# Recognition of an acyl carrier protein by a nanobody

The target was an acyl carrier protein from Bacteroidota, a member of the family of small, acidic proteins that shuttle intermediates during fatty acid synthesis. The site spanned several helices and their connecting loops, mixing carboxylates, leucines and exposed backbone.

Target sequence: MSEIAEKVKAIIIDKLGVEASEVTPEASFTNDLGADSLDTVELIMEFEKEFNVSIPDDQAENIGTVGQAISYLEEHAK

Starting nanobody: QVQLVESGGGLVQPGGSLRLSCAASGFTLGDYNNYWVRQAPGKGPEWLSHMFAKNGRTKYTDSVKGRFTISRDNAKNTLYLQMNSLKPDDTAVYYCVAAEVDFRGKLYWGQGTQVTVSS

Structure prediction before any mutation:
């Protein structure tokens, strides 16, 4: 697991109160991990803060799974 | 018709306890993420506690952790907030909120109940 993936997983566990075993690349933030609209905004803000990136709203809408979040951050957090 | 009605607020002395209720009608409370939120005069809203629909897990903000307990009685379709060791800083209007578990999900708010902690 990459360093970015480890940090993303830790943020998700902290913010959504899920078990580490639930946080798989295929897991949907809403359908599998139970995020509501407030949880989603908070997650995006925390990713922006942790990785010093900007995630515009239109890009955030396309980040529906853990794997998609990791891929976006690996691409943009340099 | 979706409705949330808070009750149980009032005046209590510092160190006292109070139990808030939030009765839901028109929907099943346990299918939604549930929150307690308070707003003190001159301050922005403070999101105190979160109960997740998916697994029933709970989270608390640091200012109330260990003193406040969120719970739900599914048979009565009612959310509770047990507040112990109350402080004057806990004085606020307390709202319950039900959030659809969806990226663009709607939030439903109650009208709030006043809690005043003072001698």
């Amino acid at each position: 697991m990459s360093e970015i993936a480890e940090k993303v997983k830790a943020i998700i566990i902290d913010k959504l109160g899920v078990e580490a075993s639930e946080v798989t690349p295929e897991a949907s933030f809403t359908n599998d991990l139970g995020a509501d609209s407030l949880d989603t905004v908070e997650l995006i803000m925390e990713f922006e803060k942790e990785f010093n990136v900007s995630i515009p709203d239109d890009q955030a809408e396309n980040i529906g799974t853990v794997g998609q979040a990791i891929s976006y951050l690996e691409e943009h957090a340099k | 018709q979706v409705q949330l009605v808070e009750s149980g607020g009032g005046l209590v002395q510092p160190g006292g306890s109070l139990r808030l209720s939030c009765a839901a009608s028109g929907f099943t409370l346990g299918d939604y993420n549930n929150y307690w939120v308070r707003q003190a005069p001159g301050k922005g809203p403070e999101w105190l506690s979160h109960m997740f629909a998916k697994n029933g897990r709970t989270k608390y903000t640091d200012s109330v952790k260990g003193r406040f307990t969120i719970s739900r009685d599914n048979a009565k379709n009612t959310l509770y907030l047990q507040m112990n060791s109350l402080k004057p800083d806990d004085t606020a209007v307390y709202y319950c909120v039900a959030a659809e578990v969806d990226f663009r999900g709607k939030l439903y708010w109650g009208q709030g109940t006043q809690v005043t902690v003072s001698s």

All structures and effects on binding described here were computed, and none was tested experimentally. Numbering runs sequentially along each chain, without an antibody scheme.

In the starting design, the first running best, the nanobody's CDR1 loop gripped the target's Asp36 and Asp39. CDR2 lay along target residues Asp14 to Glu19, while CDR3 crossed Ser37 and Leu38 and reached Glu61.

## Leu107→Ala

Shortening this CDR3 leucine gave a variant that underperformed the running best in silico. Leu107 had packed against the target's Leu38, and with alanine no reliable binding pose emerged. A methyl group was probably too short to cover that hydrophobic neighbour.

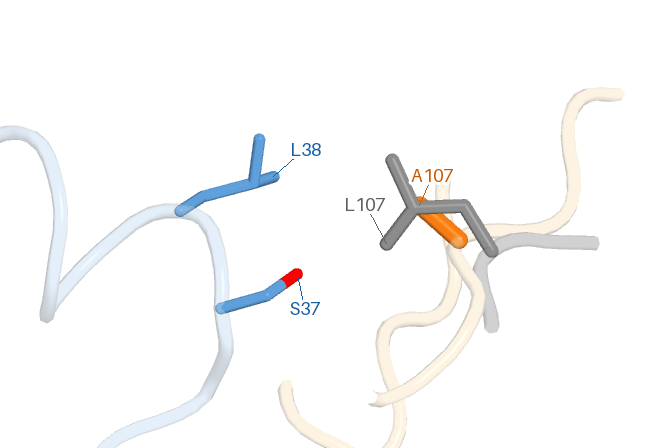
Leu107→Ala beside target Ser37 and Leu38, with the old side chain gray, the new one orange and target residues blue. Dashes in these pictures mark polar contacts in a single prediction; the text counts only contacts that most of the models share.

## Lys59→Arg/Asp102→Ser

This pair left the modelled interface about level with the running best. In CDR2, Arg59 kept lysine's hydrogen bond to the backbone of target Asp14 and added a salt bridge to that residue. In CDR3, Ser102 preserved a backbone-to-backbone bond with target Ser37. Despite the added charge pair, neither edit was kept.

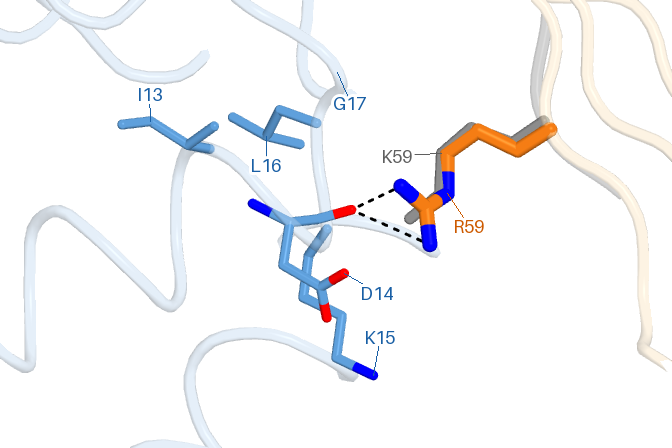
Lys59→Arg near target Asp14 and Lys15.

## Gly105→Tyr

With tyrosine at this CDR3 position, the modelled interface deteriorated sharply. The backbone of Gly105 had hydrogen-bonded to target Ser37, but the variant could not be placed with confidence. The ring may have lacked room, or the loop may have needed glycine's conformational freedom.

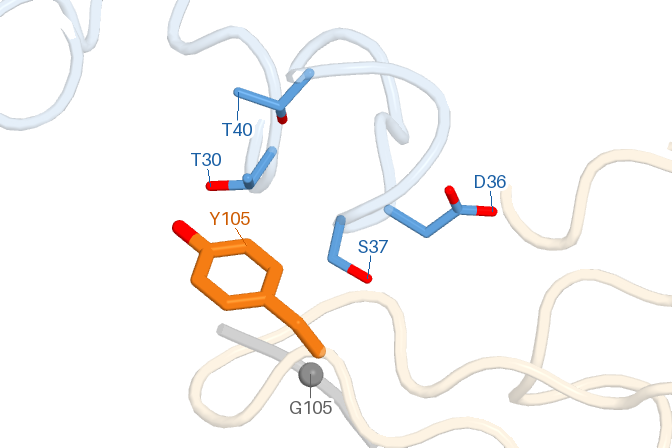
Gly105→Tyr, overlaid on the earlier pose, near target Asp36 and Ser37.

## Phe52→Ile/Val101→Ala

The doubly edited variant underperformed badly in silico and had no dependable pose. Phe52 in CDR2 had rested on target Leu16, and Val101 in CDR3 on target Gly34. Both replacements were smaller and plausibly loosened the packing, though their effects could not be separated.

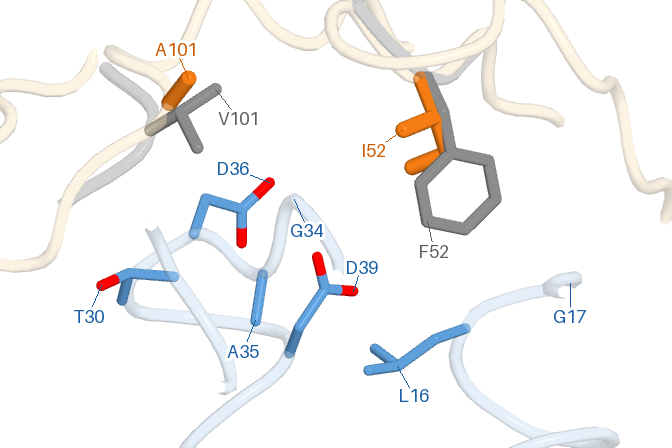
Phe52→Ile/Val101→Ala, overlaid on the earlier pose, near target Leu16 and Gly34.

## Arg57→Glu/Ala99→His

These edits caused a large deterioration of the modelled interface, leaving the pose uncertain. Arg57 in CDR2 had bonded to the backbone of target Gly17 and formed a salt bridge with Glu19, which glutamate would be expected to repel. Histidine, meanwhile, added bulk where CDR3's Ala99 had fitted against target Asp36. Either could have been responsible.

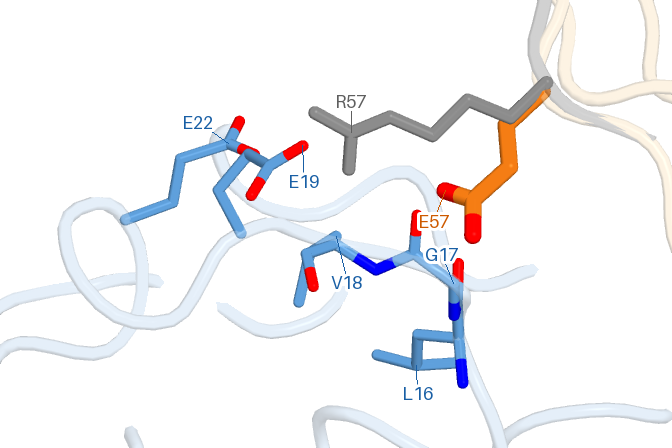
Arg57→Glu, overlaid on the earlier pose, near target Gly17 and Glu19.

## Phe103→Arg

The arginine variant outperformed the starting design in silico and became the running best. Phe103 in CDR3 had packed against target Thr40 and Glu61. Arg103 retained the Thr40 contact and hydrogen-bonded to the backbone of target Ala60 and Ile63. A polar side chain seemed to suit this polar patch better than a phenyl ring.

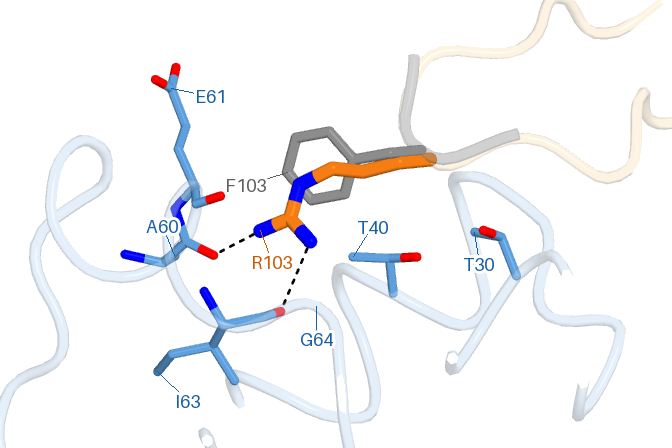
Phe103→Arg among target Thr40, Ala60, Glu61 and Ile63.

## Arg104→Gly/Gly105→His

Editing these adjacent CDR3 residues made the modelled interface deteriorate severely, and no convincing pose remained. Glycine removed the side chain that had formed a salt bridge with target Glu61, while histidine added a ring where the backbone had met target Ser37. The pairing obscured what each edit cost.

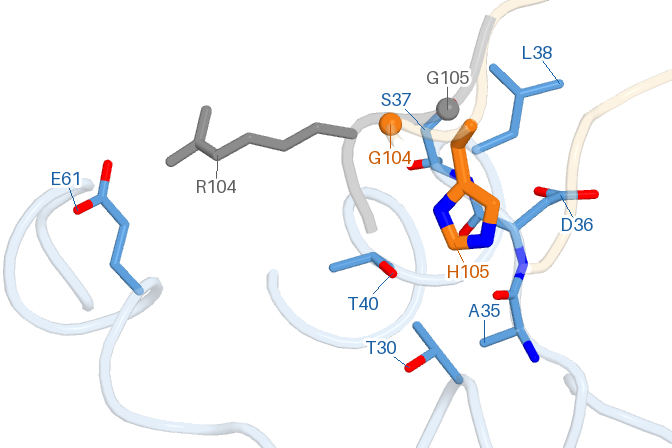
Arg104→Gly/Gly105→His, overlaid on the earlier pose, near target Ser37 and Glu61.

## Phe52→Ile/Arg103→Glu

This combination underperformed by a wide margin in silico, with no trustworthy pose. Glutamate could not replace arginine's hydrogen bond donation to the backbone of target Ala60 and Ile63, and it brought negative charge near Glu61. However, Ile52 again removed the ring facing target Leu16, so glutamate alone could not be blamed.

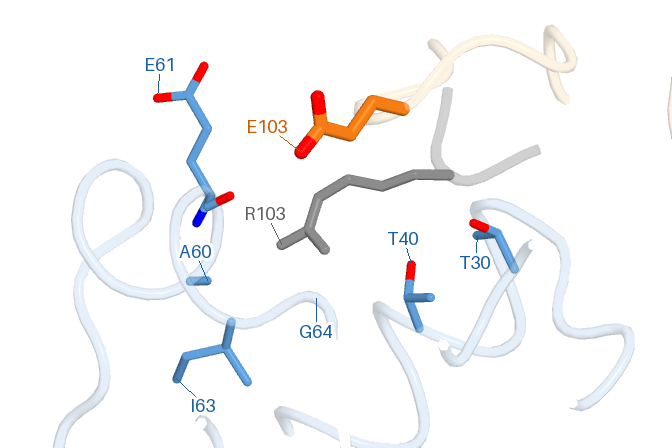
Arg103→Glu near target Thr40, Ala60, Glu61 and Ile63.

## Gly105→His

With histidine as the only edit, the modelled interface deteriorated greatly. A credible pose was lost even with the nanobody's Arg104 intact. Like tyrosine, histidine apparently did not fit where glycine had brought the loop close to target Ser37.

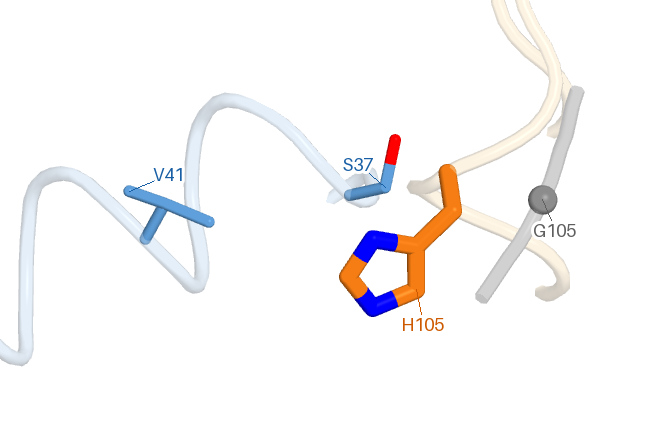
Gly105→His, overlaid on the earlier pose, near target Ser37 and Val41.

## Arg103→Ser

The serine variant roughly matched the running best in silico. It still touched target Thr40 but lost the bonds to the backbone of Ala60 and Ile63. Those bonds therefore seemed dispensable, and the earlier gain may have come largely from replacing phenylalanine with something polar. Arg103 stayed.

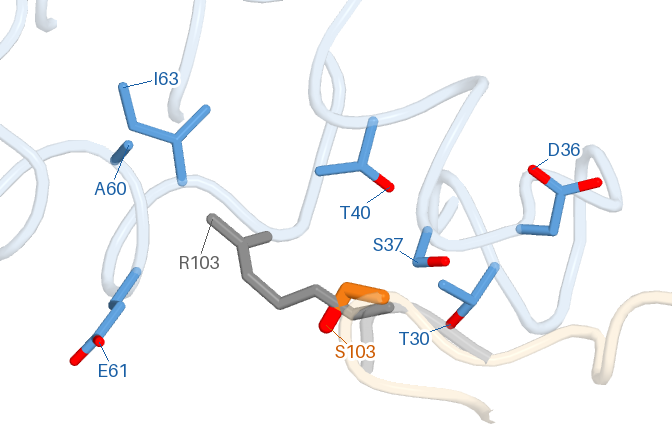
Arg103→Ser near target Thr40, Ala60 and Ile63.

## Arg57→Thr/Asp102→Ser

Together these edits improved the modelled interface, and both entered the running best. Thr57 kept the bond to the backbone of target Gly17 but gave up arginine's contacts with Val18 and Glu19, including the salt bridge. Ser102 maintained the backbone pairing with target Ser37, and the nanobody's Lys54 gained packing on target Gly34.

The contacts did not readily explain the gain. Removing Asp102's charge might have helped against an acidic surface, but that edit had shown no net benefit alongside Arg59 and was never tested alone.

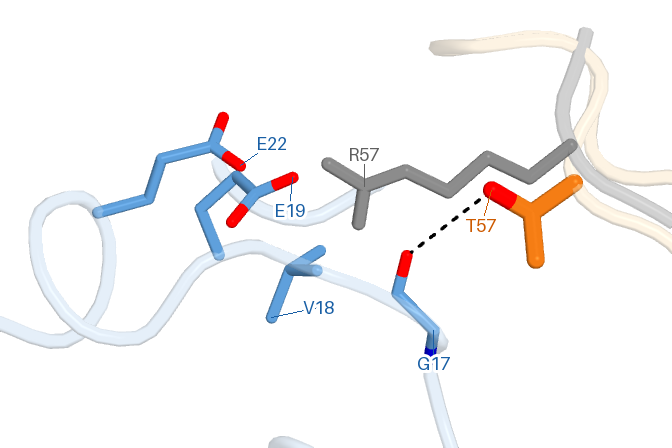
Arg57→Thr beside target Gly17, Val18 and Glu19.

## Asn33→Gln

Lengthening this CDR1 amide produced a variant that underperformed in silico. Asn33 had hydrogen-bonded to target Asp36, Asp39 and the Gly34 backbone. Gln33 still packed on Asp36 but bonded only to Asp39, and the nanobody's Tyr35 and Lys54 each lost a packing contact. New contacts from its Phe52 and Ser102 did not compensate. One extra methylene probably put the amide out of register.

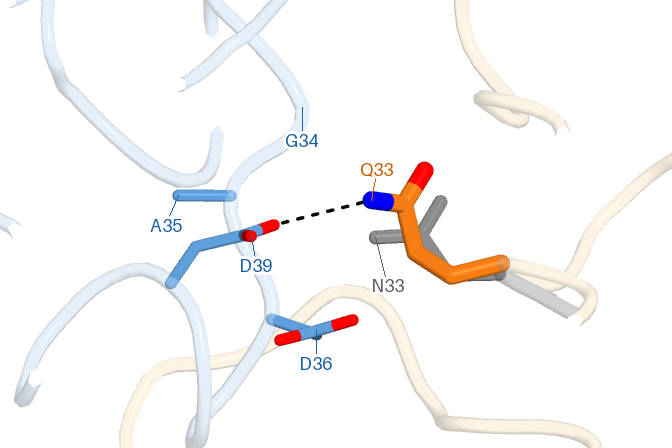
Asn33→Gln beside target Gly34, Asp36 and Asp39.

## Asn33→Ser/Gly105→Tyr

The modelled interface deteriorated drastically with this pair, and the pose was unresolved. Ser33 was unlikely to reach all of asparagine's partners on the target. Yet Tyr105 had already been disruptive alone, so little could be learned about serine. Gly105 only grazed target Ser37 in the running best, suggesting that its value lay in size or flexibility.

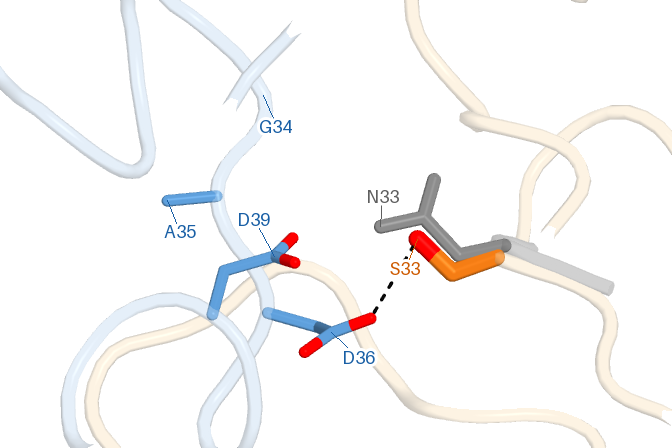
Asn33→Ser near target Gly34, Asp36 and Asp39.

## Val101→Ile

Isoleucine left the modelled interface essentially unchanged and was not adopted. It packed on target Gly34 as valine had, while the nanobody's Arg103 gained packing on target Ala60 and lost its bond to Ile63. The extra carbon was evidently tolerated but found no new partner.

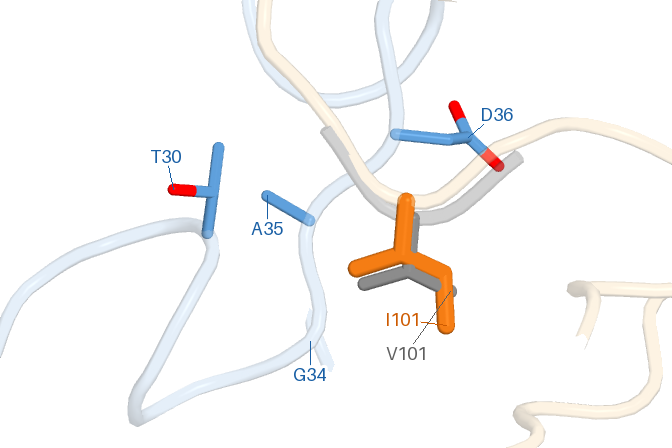
Val101→Ile beside target Gly34 and Ala35.

## Asn55→Gln

This CDR2 variant underperformed the running best in silico. Asn55 had bonded to the backbone of target Gly17, whereas Gln55 reached target Glu22 instead. The nanobody's neighbouring Lys54 lost its packing on target Val18 and Leu33. The shorter amide may have held the loop more snugly.

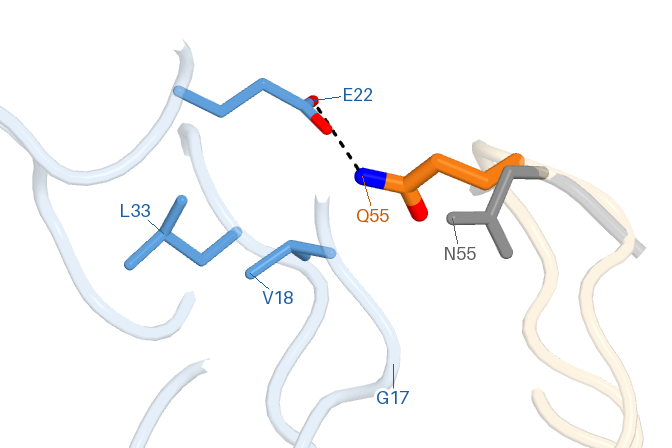
Asn55→Gln near target Gly17, Val18, Glu22 and Leu33.

## Arg104→Tyr/Leu107→Tyr

With two tyrosines in CDR3, the variant outperformed the running best in silico and replaced it. Position 104 was marginal: arginine by then only brushed target Ser37, and tyrosine only brushed Glu61. Tyr107 kept leucine's packing on target Leu38, added packing on Ser37, and hydrogen-bonded to Asp36 and the backbone of Ser37 and Leu38.

The nanobody's Lys59 also gained a bond to the target's Lys15 backbone, and its Arg103 added contacts with target Ser37 and Glu61. Tyrosine's ring and hydroxyl seemed well matched to the mixed surface facing position 107, although neither edit was isolated.

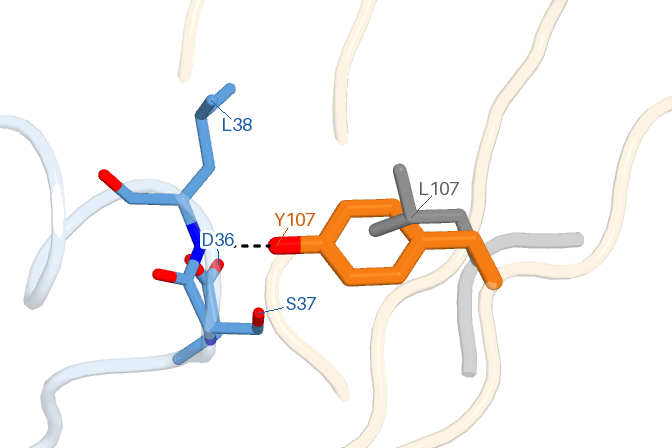
Leu107→Tyr against target Asp36, Ser37 and Leu38.

## Phe52→Tyr/Tyr107→Leu

The modelled interface deteriorated with this pair. Tyr52 still packed on target Leu16 and added a hydrogen bond to Asp39, but the nanobody's Asn33 lost its own bond there, suggesting competition. Its Asn55 and Thr57 also released the target's Gly17 backbone. Leu107 made only faint contact with target Ser37, forfeiting tyrosine's network, although Gly105 regained a bond to that serine. Both edits could have contributed.

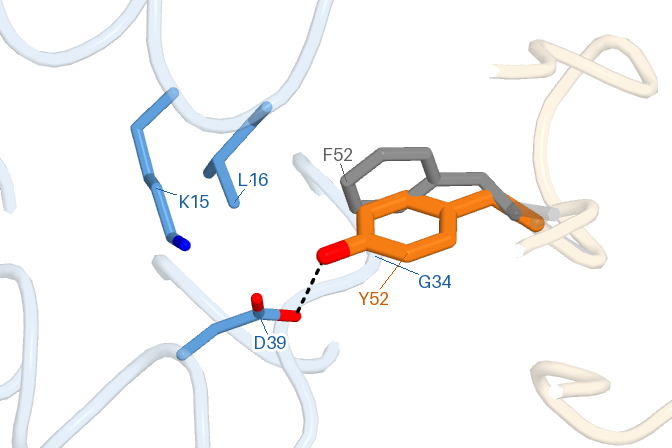
Phe52→Tyr near target Leu16 and Asp39.

## Lys54→Tyr/Arg103→His

This variant underperformed heavily in silico. Lys54 in CDR2 had packed on target Val18, Asp32, Leu33 and Gly34, bonded to the Asp32 backbone and formed a salt bridge with Glu22. Tyr54 contacted only Glu22, and His103 retained only target Thr40. Contacts of the nanobody's Lys59 and Tyr107 shifted too. Since serine had been tolerated at 103, losing lysine was the likelier cause, though this remained unproven.

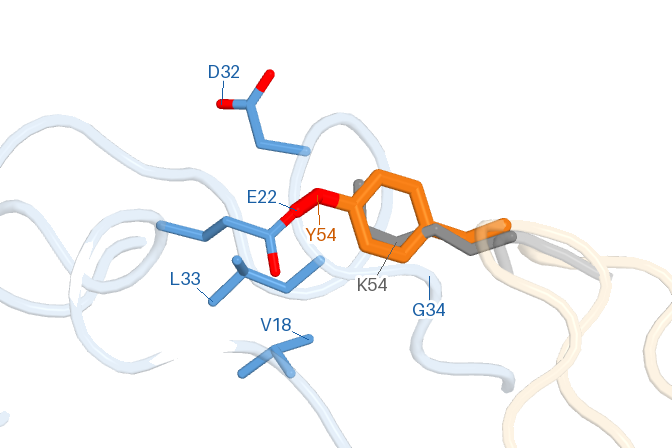
Lys54→Tyr among target Val18, Glu22, Asp32, Leu33 and Gly34.

## What the target asks of a binder

The best design carried Arg57→Thr/Asp102→Ser/Phe103→Arg/Arg104→Tyr/Leu107→Tyr. It far outperformed the starting nanobody in silico, and its predicted interface was of moderate confidence.

Final nanobody: QVQLVESGGGLVQPGGSLRLSCAASGFTLGDYNNYWVRQAPGKGPEWLSHMFAKNGTTKYTDSVKGRFTISRDNAKNTLYLQMNSLKPDDTAVYYCVAAEVSRYGKYYWGQGTQVTVSS

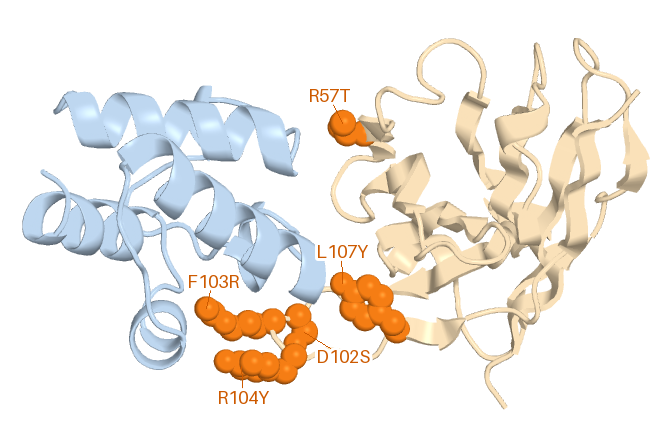
The final complex, with the target pale blue, the nanobody pale orange and side chains differing from the start as orange spheres.

The predictions favored a binder centred on the target's Gly34 to Asp39 stretch. Nanobody Asn33 and Tyr35 supplied hydrogen bonds to Asp36, while Tyr35 and framework Trp47 covered Leu38. Binder position 107 needed more bulk than alanine, with tyrosine offering both packing and hydrogen bonds. Position 105 favored glycine, 101 accepted valine or isoleucine, and 103 accepted arginine or serine.

In CDR2, the models favored the short amide of Asn55 against the target's Gly17 backbone. On evidence from paired edits, they also favored Phe52 over target Leu16, a long, positive Lys54 reaching target Glu22, and Thr57 beside Gly17.

The predictions argued against rings at binder position 105, longer amides at 33 and 55 and, less certainly, glutamates facing the target's acidic patches. Even on this acidic protein, additional salt bridges were no guarantee of better predicted binding; close fit and well-placed hydrogen bonds appeared to matter more.